# Fitting a minibinder to an exposed strand

How does a small protein grip an exposed β-strand? The backbone needs hydrogen-bond partners in register, while the side chains, a mixture of aromatic, aliphatic and charged groups, each need suitable company. We meet this problem in a fucolectin tachylectin-4 pentraxin-1 domain-containing protein from oysters (Ostreidae).

Here is the target sequence: MSLAFENQGWRKYEVIWRENSALGKPTNGSSVYGNDYTNWSPDYATDGIVQKNDTEFFHSAFEQFPWIRIDLLEIAPISFIRVYNRKSLGHRFHDVAVEVSNNSDYVQRGFYQGPAANGEVVDIMCDSHTVARYVRLRIMKGSNNCLNIPELEIYTH

And here is our 66-residue starting binder: RKEEIKEEIREEIKIVRKLYKKLVSGGYLKITVDEDDEDVSEEELLAFLEKLKRVKEKMKEKLKNQ

The two are predicted to dock like this:
């Protein structure tokens, strides 16, 4: 291969297969729009259904720093989060931090500035050595925001 | 002897890629191979081959359950 330079962490023989660690995992949201869990529950974000319609996706209320938390049920070495953005009003996904925790203290390990396009698939890379059980996506900027997440996936090392 | 191991690696990669295409929500797969690397040891090649076989078996199990 033409990658003869040593400064990029070249790996010559490697196989990586990662499953979605978020699939079916418990979720919680900072709020749910209209308290309408039938239409807007955070559980929709991890149900494995990527093709979402006008309802049945996580939709927070309007608030300053809305978030969704995923409990991986075990400590995992987190690599990146993949978000399948809303097909309309996709610009609502902006300035999103990926925060992680093993207890109650969250630390930021990834960031996506955005805004995302309608239906965009967004990959948010976490810093190296990100090891945690709880993963939270949180909008970090603005005075009045709404977090919409049709589906997200979490891939580990 | 290295060429025999590399040939087996190529066959296992083909199988892994076929299995991956059959998986619904199969996740993320990346395979990196430097076919012209003369410095790779036989031990490294065998370790990589064993890892490929482990991935192959995990994919077969997942296919049985979907």
């Amino acid at each position: 291969m033409s990658l003869a330079f040593e400064n990029q962490g070249w790996r010559k023989y490697e196989v990586i297969w990662r499953e979605n660690s978020a699939l079916g995992k418990p979720t919680n949201g900072s709020s749910v729009y209209g308290n309408d869990y039938t239409n807007w529950s955070p559980d929709y974000a991890t149900d494995g259904i990527v093709q979402k319609n006008d309802t049945e996706f996580f939709h927070s209320a309007f608030e300053q720093f809305p978030w969704i938390r995923i409990d991986l049920l075990e400590i995992a070495p987190i690599s990146f989060i993949r978000v399948y953005n809303r097909k309309s009003l996709g610009h609502r996904f902006h300035d999103v931090a990926v925060e992680v925790s093993n207890n109650s203290d969250y630390v930021q390990r990834g960031f996506y500035q955005g805004p995302a396009a309608n239906g965009e698939v967004v990959d948010i890379m976490c810093d190296s050595h990100t090891v945690a059980r709880y993963v939270r996506l949180r909008i970090m900027k603005g005075s009045n925001n709404c977090l919409n997440i049709p589906e997200l996936e979490i891939y580990t090392h | 002897r290295k060429e025999e191991i590399k040939e087996e690696i190529r066959e296992e990669i083909k199988i892994v890629r076929k299995l991956y295409k059959k998986l619904v929500s199969g996740g993320y797969l990346k395979i990196t191979v430097d076919e012209d690397d003369e410095d790779v040891s036989e031990e490294e090649l065998l370790a990589f081959l064993e890892k490929l076989k482990r991935v192959k078996e995990k994919m077969k199990e997942k296919l049985k359950n979907q």

Every structure and outcome that follows is computed, and none has been tested experimentally.

The binder lays its strand alongside the target's, pairing backbones at target K12, E14, I16 and R18, while its second helix covers target Y13, V15 and W17. Each trial alters the parent sequence, our best design so far. Residues belong to the binder unless I assign them to the target.

## Trial 1: D34T, F48Y, L52E

We begin with D34T, F48Y and L52E, which together rank far worse. In the parent, loop residue D34 pairs with the backbone of target K12, F48 covers target Y13 through V15, and L52 touches that same valine. The variant has no reliable placement. Burying a carboxylate against valine could be costly, though we cannot separate the substitutions.

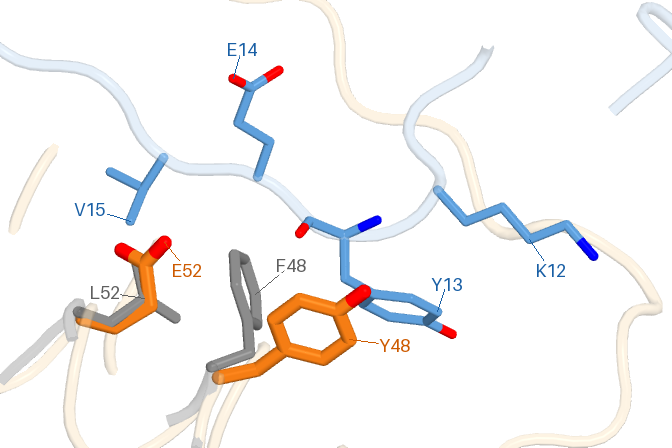
F48Y and L52E overlaid on the parent's pose near target Y13 and V15, with old side chains gray, new ones orange and target residues blue. Only one of the repeated predictions is pictured each time, with dashes for its possible hydrogen bonds; a bond that most other predictions lack is treated as absent in the text.

## Trial 2: L29M, L45A, F48L

With L29M, L45A and F48L, predicted affinity decreases sharply. Strand residue L29 normally meets target W17, while helix residues L45 and F48 cover target Y13. The new arrangement is uncertain, but smaller side chains plausibly leave that tyrosine poorly covered.

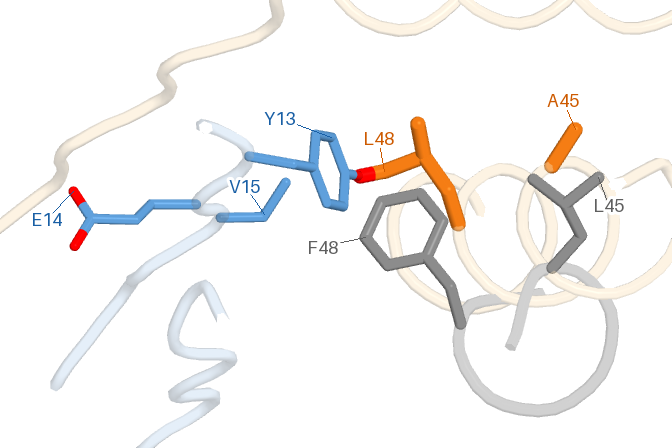
F48L and L45A beside target Y13, E14 and V15.

## Trial 3: Y28D, M59V

Pairing Y28D with M59V is predicted to be very damaging. Y28 pairs its backbone with target R18 and rests against target I16 and Y155; M59 reaches target W17 from the second helix. No dependable complex emerges, perhaps because aspartate cannot replace the ring's broad surface.

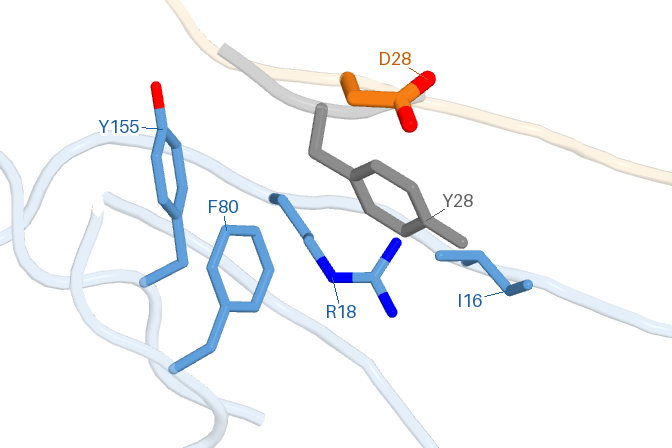
Y28D among target I16, R18, F80 and Y155.

## Trial 4: L29P, K51R

Next, L29P with K51R ranks far lower. The original side chains touch target W17 and V15, respectively, and their replacements cannot be placed confidently. Proline lacks an amide hydrogen and restricts the backbone, so it may distort the pairing strand.

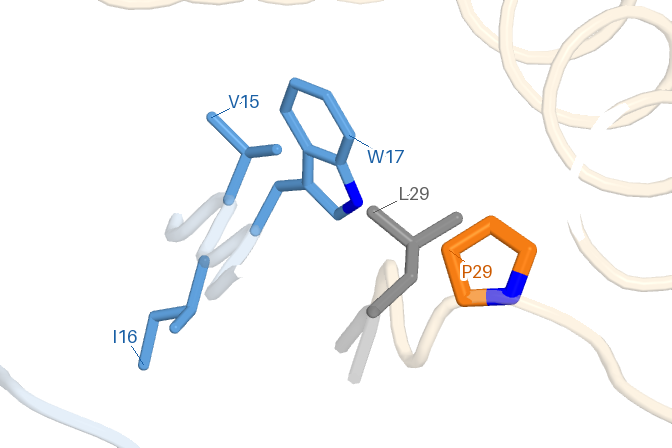
L29P superimposed on the parent's pose beside target V15, I16 and W17.

## Trial 5: Y20F, E35K, L52P

The variant carrying Y20F, E35K and L52P is predicted to bind much worse. Y20, in the first helix, contacts target W17, loop residue E35 grazes target Y13, and L52 meets target V15. With the new geometry unresolved, I can only suspect that proline disrupts the second helix.

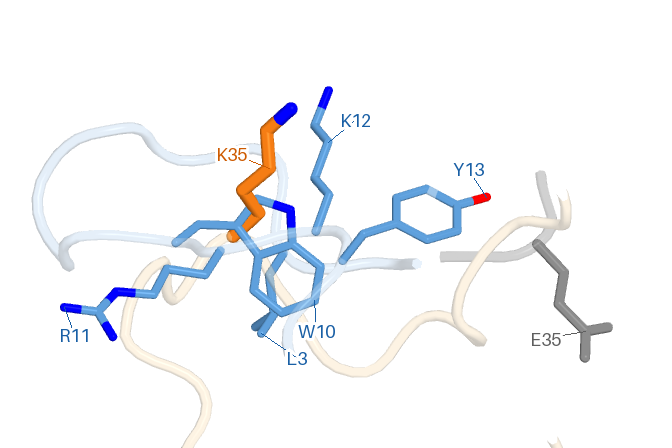
E35K laid onto the parent's pose near target R11, K12 and Y13.

## Trial 6: L23Y, K58F, M59N

Now take L23Y, K58F and M59N, which rank far worse. All three original residues lie against target W17, from a loop and the second helix. The variant finds no convincing position; added rings might crowd the indole, while asparagine offers it less nonpolar surface.

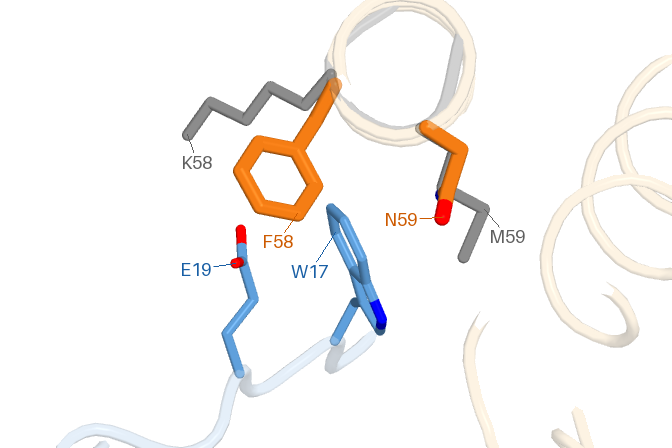
K58F and M59N overlaid on the parent's pose by target W17 and E19.

## Trial 7: V40I, V55Y

Combining V40I and V55Y greatly decreases predicted affinity. Loop residue V40 touches target Y13, and helix residue V55 touches target W17. We have no trustworthy new contacts, but tyrosine may be too large for the space valine occupies.

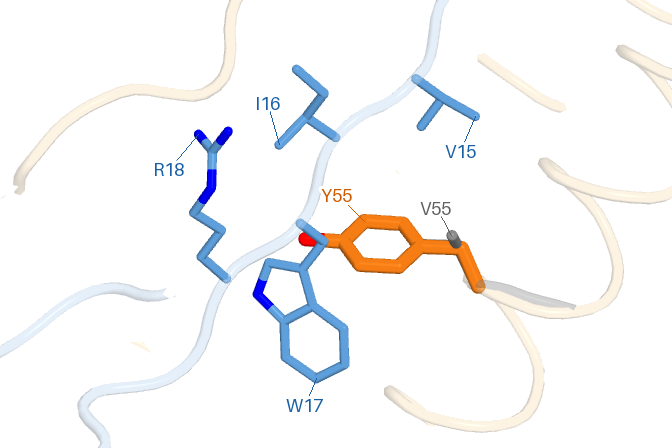
V55Y placed on the parent's pose near target V15 through R18.

## Trial 8: I31F, D34F

Together, I31F and D34F rank lower. Strand residue I31 only brushes target E14 and V15, whereas D34 makes backbone hydrogen bonds to target K12 and Y13. The variant's docking is uncertain, and the bulky rings may fit poorly along the paired backbones.

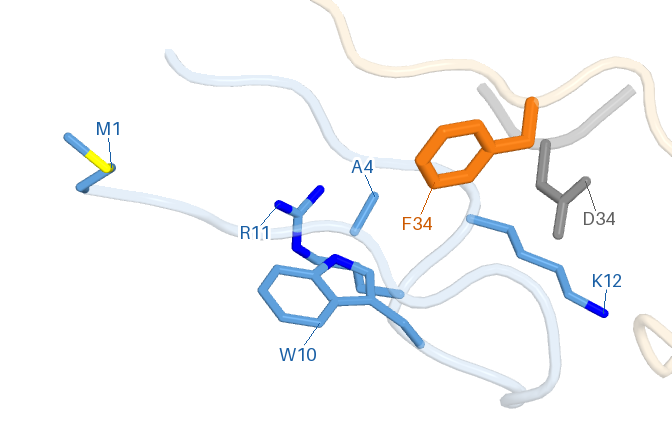
D34F near target W10, R11 and K12.

## Trial 9: D34V, K51G

D34V with K51G is predicted to be tolerated, ranking about the same. V34 retains the backbone bonds to target K12 and Y13, suggesting that aspartate's charge is dispensable. G51 nearly loses touch with target V15, while D37 and E44 gain contacts with target Y13, possibly compensating. The starting design remains the parent sequence.

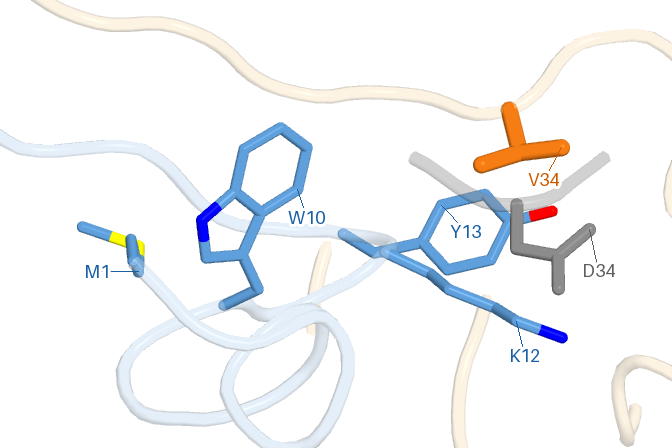
D34V beside target W10, K12 and Y13.

## Trial 10: Y28F, L29N

Y28F plus L29N is predicted to bind far worse. These strand neighbours ordinarily cover target I16 and Y155 on one face and target W17 on the other. No clear binding mode survives. Since phenylalanine keeps the ring, polar asparagine is my likelier suspect, although the lost hydroxyl could matter.

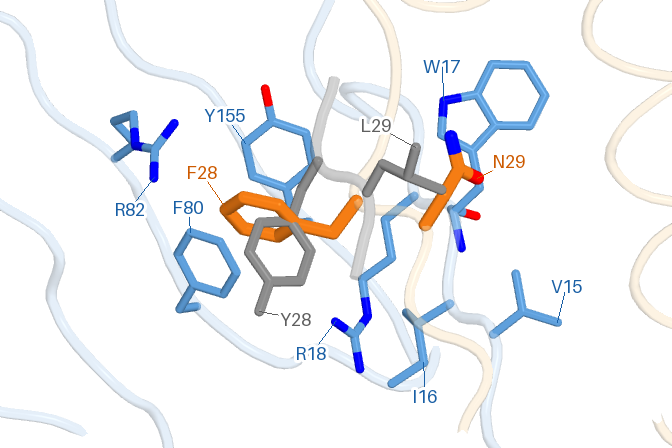
Y28F and L29N superimposed on the parent's pose near target I16, W17 and Y155.

## Trial 11: Y28R, L29I, K51S

With Y28R, L29I and K51S, the design ranks much lower. The parent's contacts here, with target V15, I16, W17 and Y155, are largely nonpolar. Arginine and the short serine may cover that surface badly, but the modelled complex is too uncertain to tell.

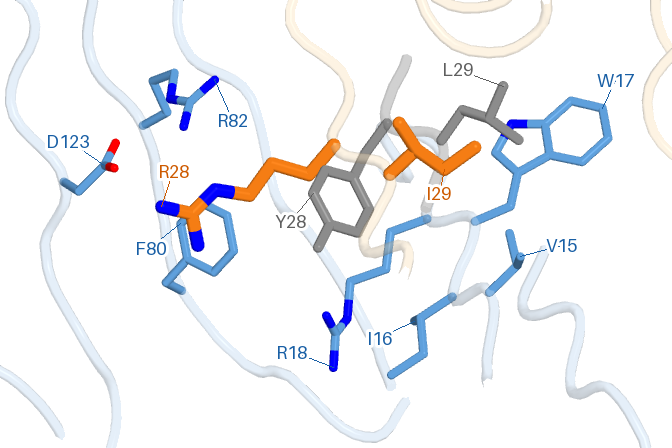
Y28R and L29I near target I16, W17, R18 and R82.

## Trial 12: Y28D, L29Y, F48N

Introducing Y28D, L29Y and F48N is predicted to be severely damaging. Small polar groups replace the rings facing target Y155 and Y13, and a larger residue replaces the leucine against target W17. Lost packing and crowding are both plausible, given no reliable structure to inspect.

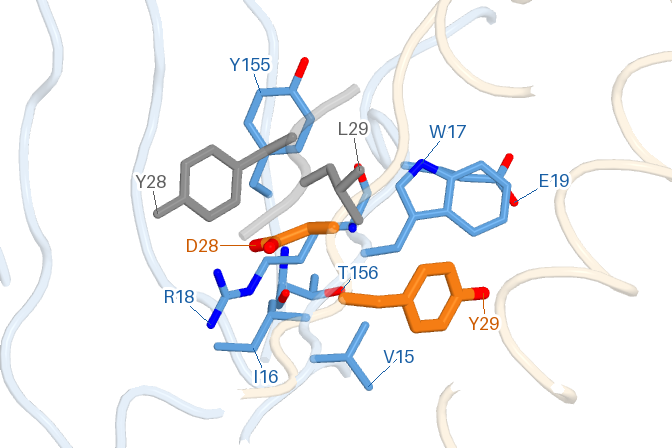
Y28D and L29Y overlaid on the parent's pose beside target I16, W17 and Y155.

## Trial 13: S25G, G27N, V40P

The combination of S25G, G27N and V40P ranks far better and becomes the parent sequence. G27, on the strand, scarcely reached the target. N27 lies against target W17 and hydrogen-bonds to it, while its backbone bonds to target Y155. P40 keeps valine's contact with target Y13 and adds target R11.

Position 25 remains peripheral, but neighbouring G26 trades its bond to target W17 for backbone pairing with target N20. Glycine may ease this turn, and proline may steady the other loop; the credit belongs to the set.

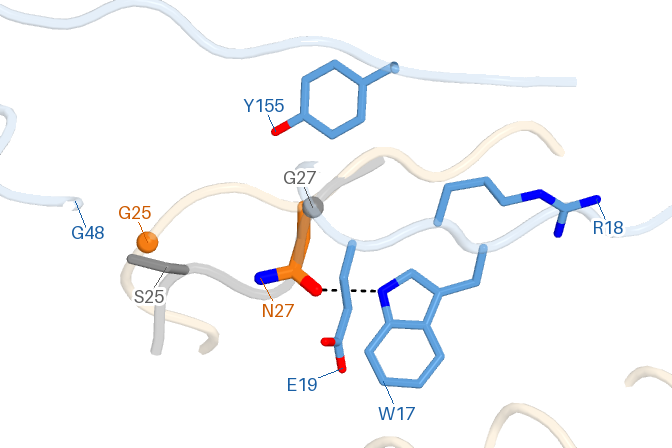
G27N and S25G near target W17, R18, E19 and Y155.

## Trial 14: Y28A, D39E

On this new parent, Y28A with D39E ranks far worse. Y28 now rests on target F80 and Y155, whereas loop residue D39 has no lasting contact. The variant cannot be positioned reliably, and removal of the ring seems the likelier cause.

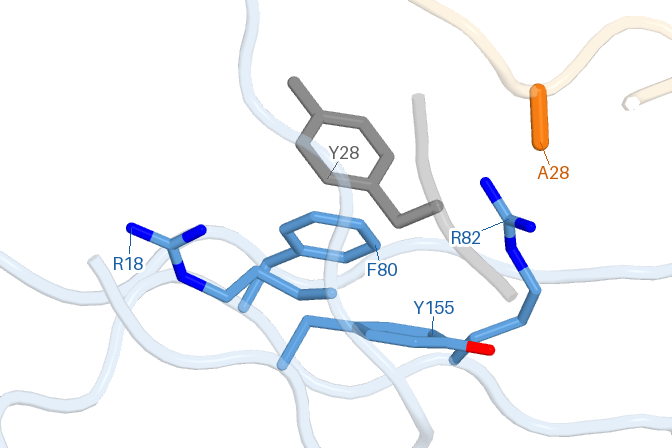
Y28A laid onto the parent's pose among target R18, F80 and Y155.

## Trial 15: V24K, M59I

With V24K and M59I, predicted affinity increases, and we carry both forward. K24 skims target V50 from a loop position that had no steady contact, and I59 preserves methionine's packing against target W17. Elsewhere, I9, Y20 and Y28 gain contacts with target Y13, W17 and R18, respectively, while N27 loses its hydrogen bond to target W17 and V55 leaves target V15. A subtle repacking may be responsible, since the local contacts explain little.

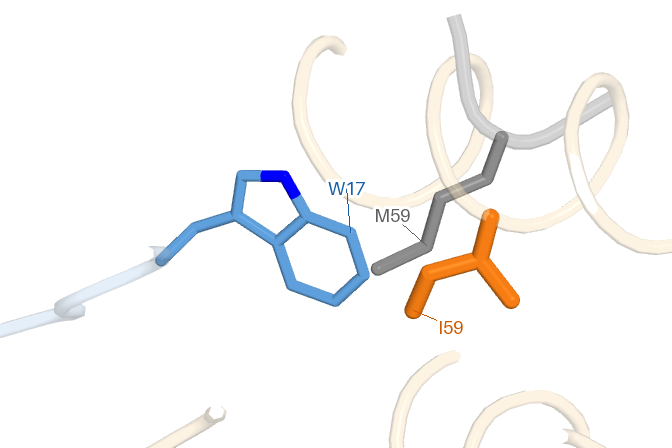
M59I beside target W17.

## Trial 16: T32K, D34Y

T32K with D34Y is predicted to bind worse, so the parent stands. K32 keeps the backbone pairing with target E14. Y34 leans on target R11 and K12 but loses its backbone bond to the latter, and D37 loses contact with that lysine too. The added packing apparently fails to repay those losses.

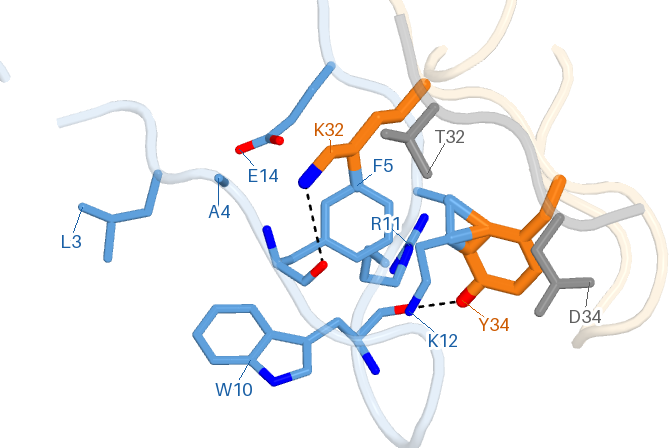
D34Y and T32K near target R11, K12 and E14.

## What this target wants from a binder

Our best design comes from trial 15. It carries V24K, S25G, G27N, V40P and M59I, ranks far better than the start, and has a confidently predicted interface.

Here is its sequence: RKEEIKEEIREEIKIVRKLYKKLKGGNYLKITVDEDDEDPSEEELLAFLEKLKRVKEKIKEKLKNQ

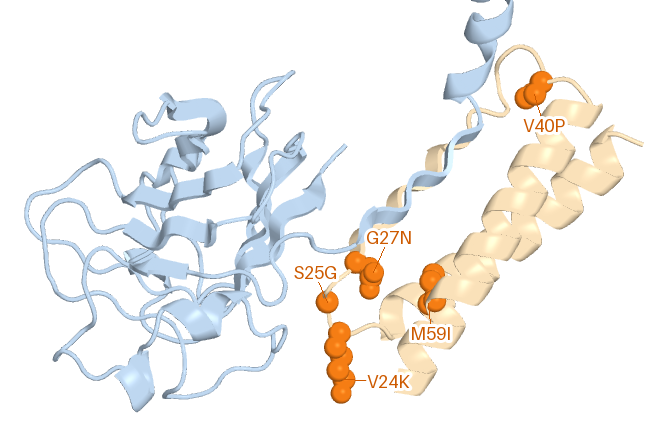
The final complex, with the target pale blue, the binder pale orange and side chains that differ from the start as orange spheres.

The predictions favor an extended run of backbone pairing, with binder positions 26, 28, 30, 32 and 34 meeting target N20, R18, I16, E14 and K12. Aspartate or valine preserves that pairing at 34, while variants with rings there rank lower.

They also favor close nonpolar cover. Y20, L23, L29, V55, I59 and the chains of K58 and K62 surround target W17, with K62 also forming a salt bridge to target E19. P40, L45, F48 and L52 cover target Y13 and V15, and Y28 rests on target F80 and Y155. Glycine at 25, asparagine at 27 and proline at 40 are favored as a group.

What should we avoid? The predictions argue against proline within the strand or second helix, extra rings around target W17, and small or polar replacements for the large hydrophobic residues. Because every trial combines substitutions, each of these single-position preferences remains an inference.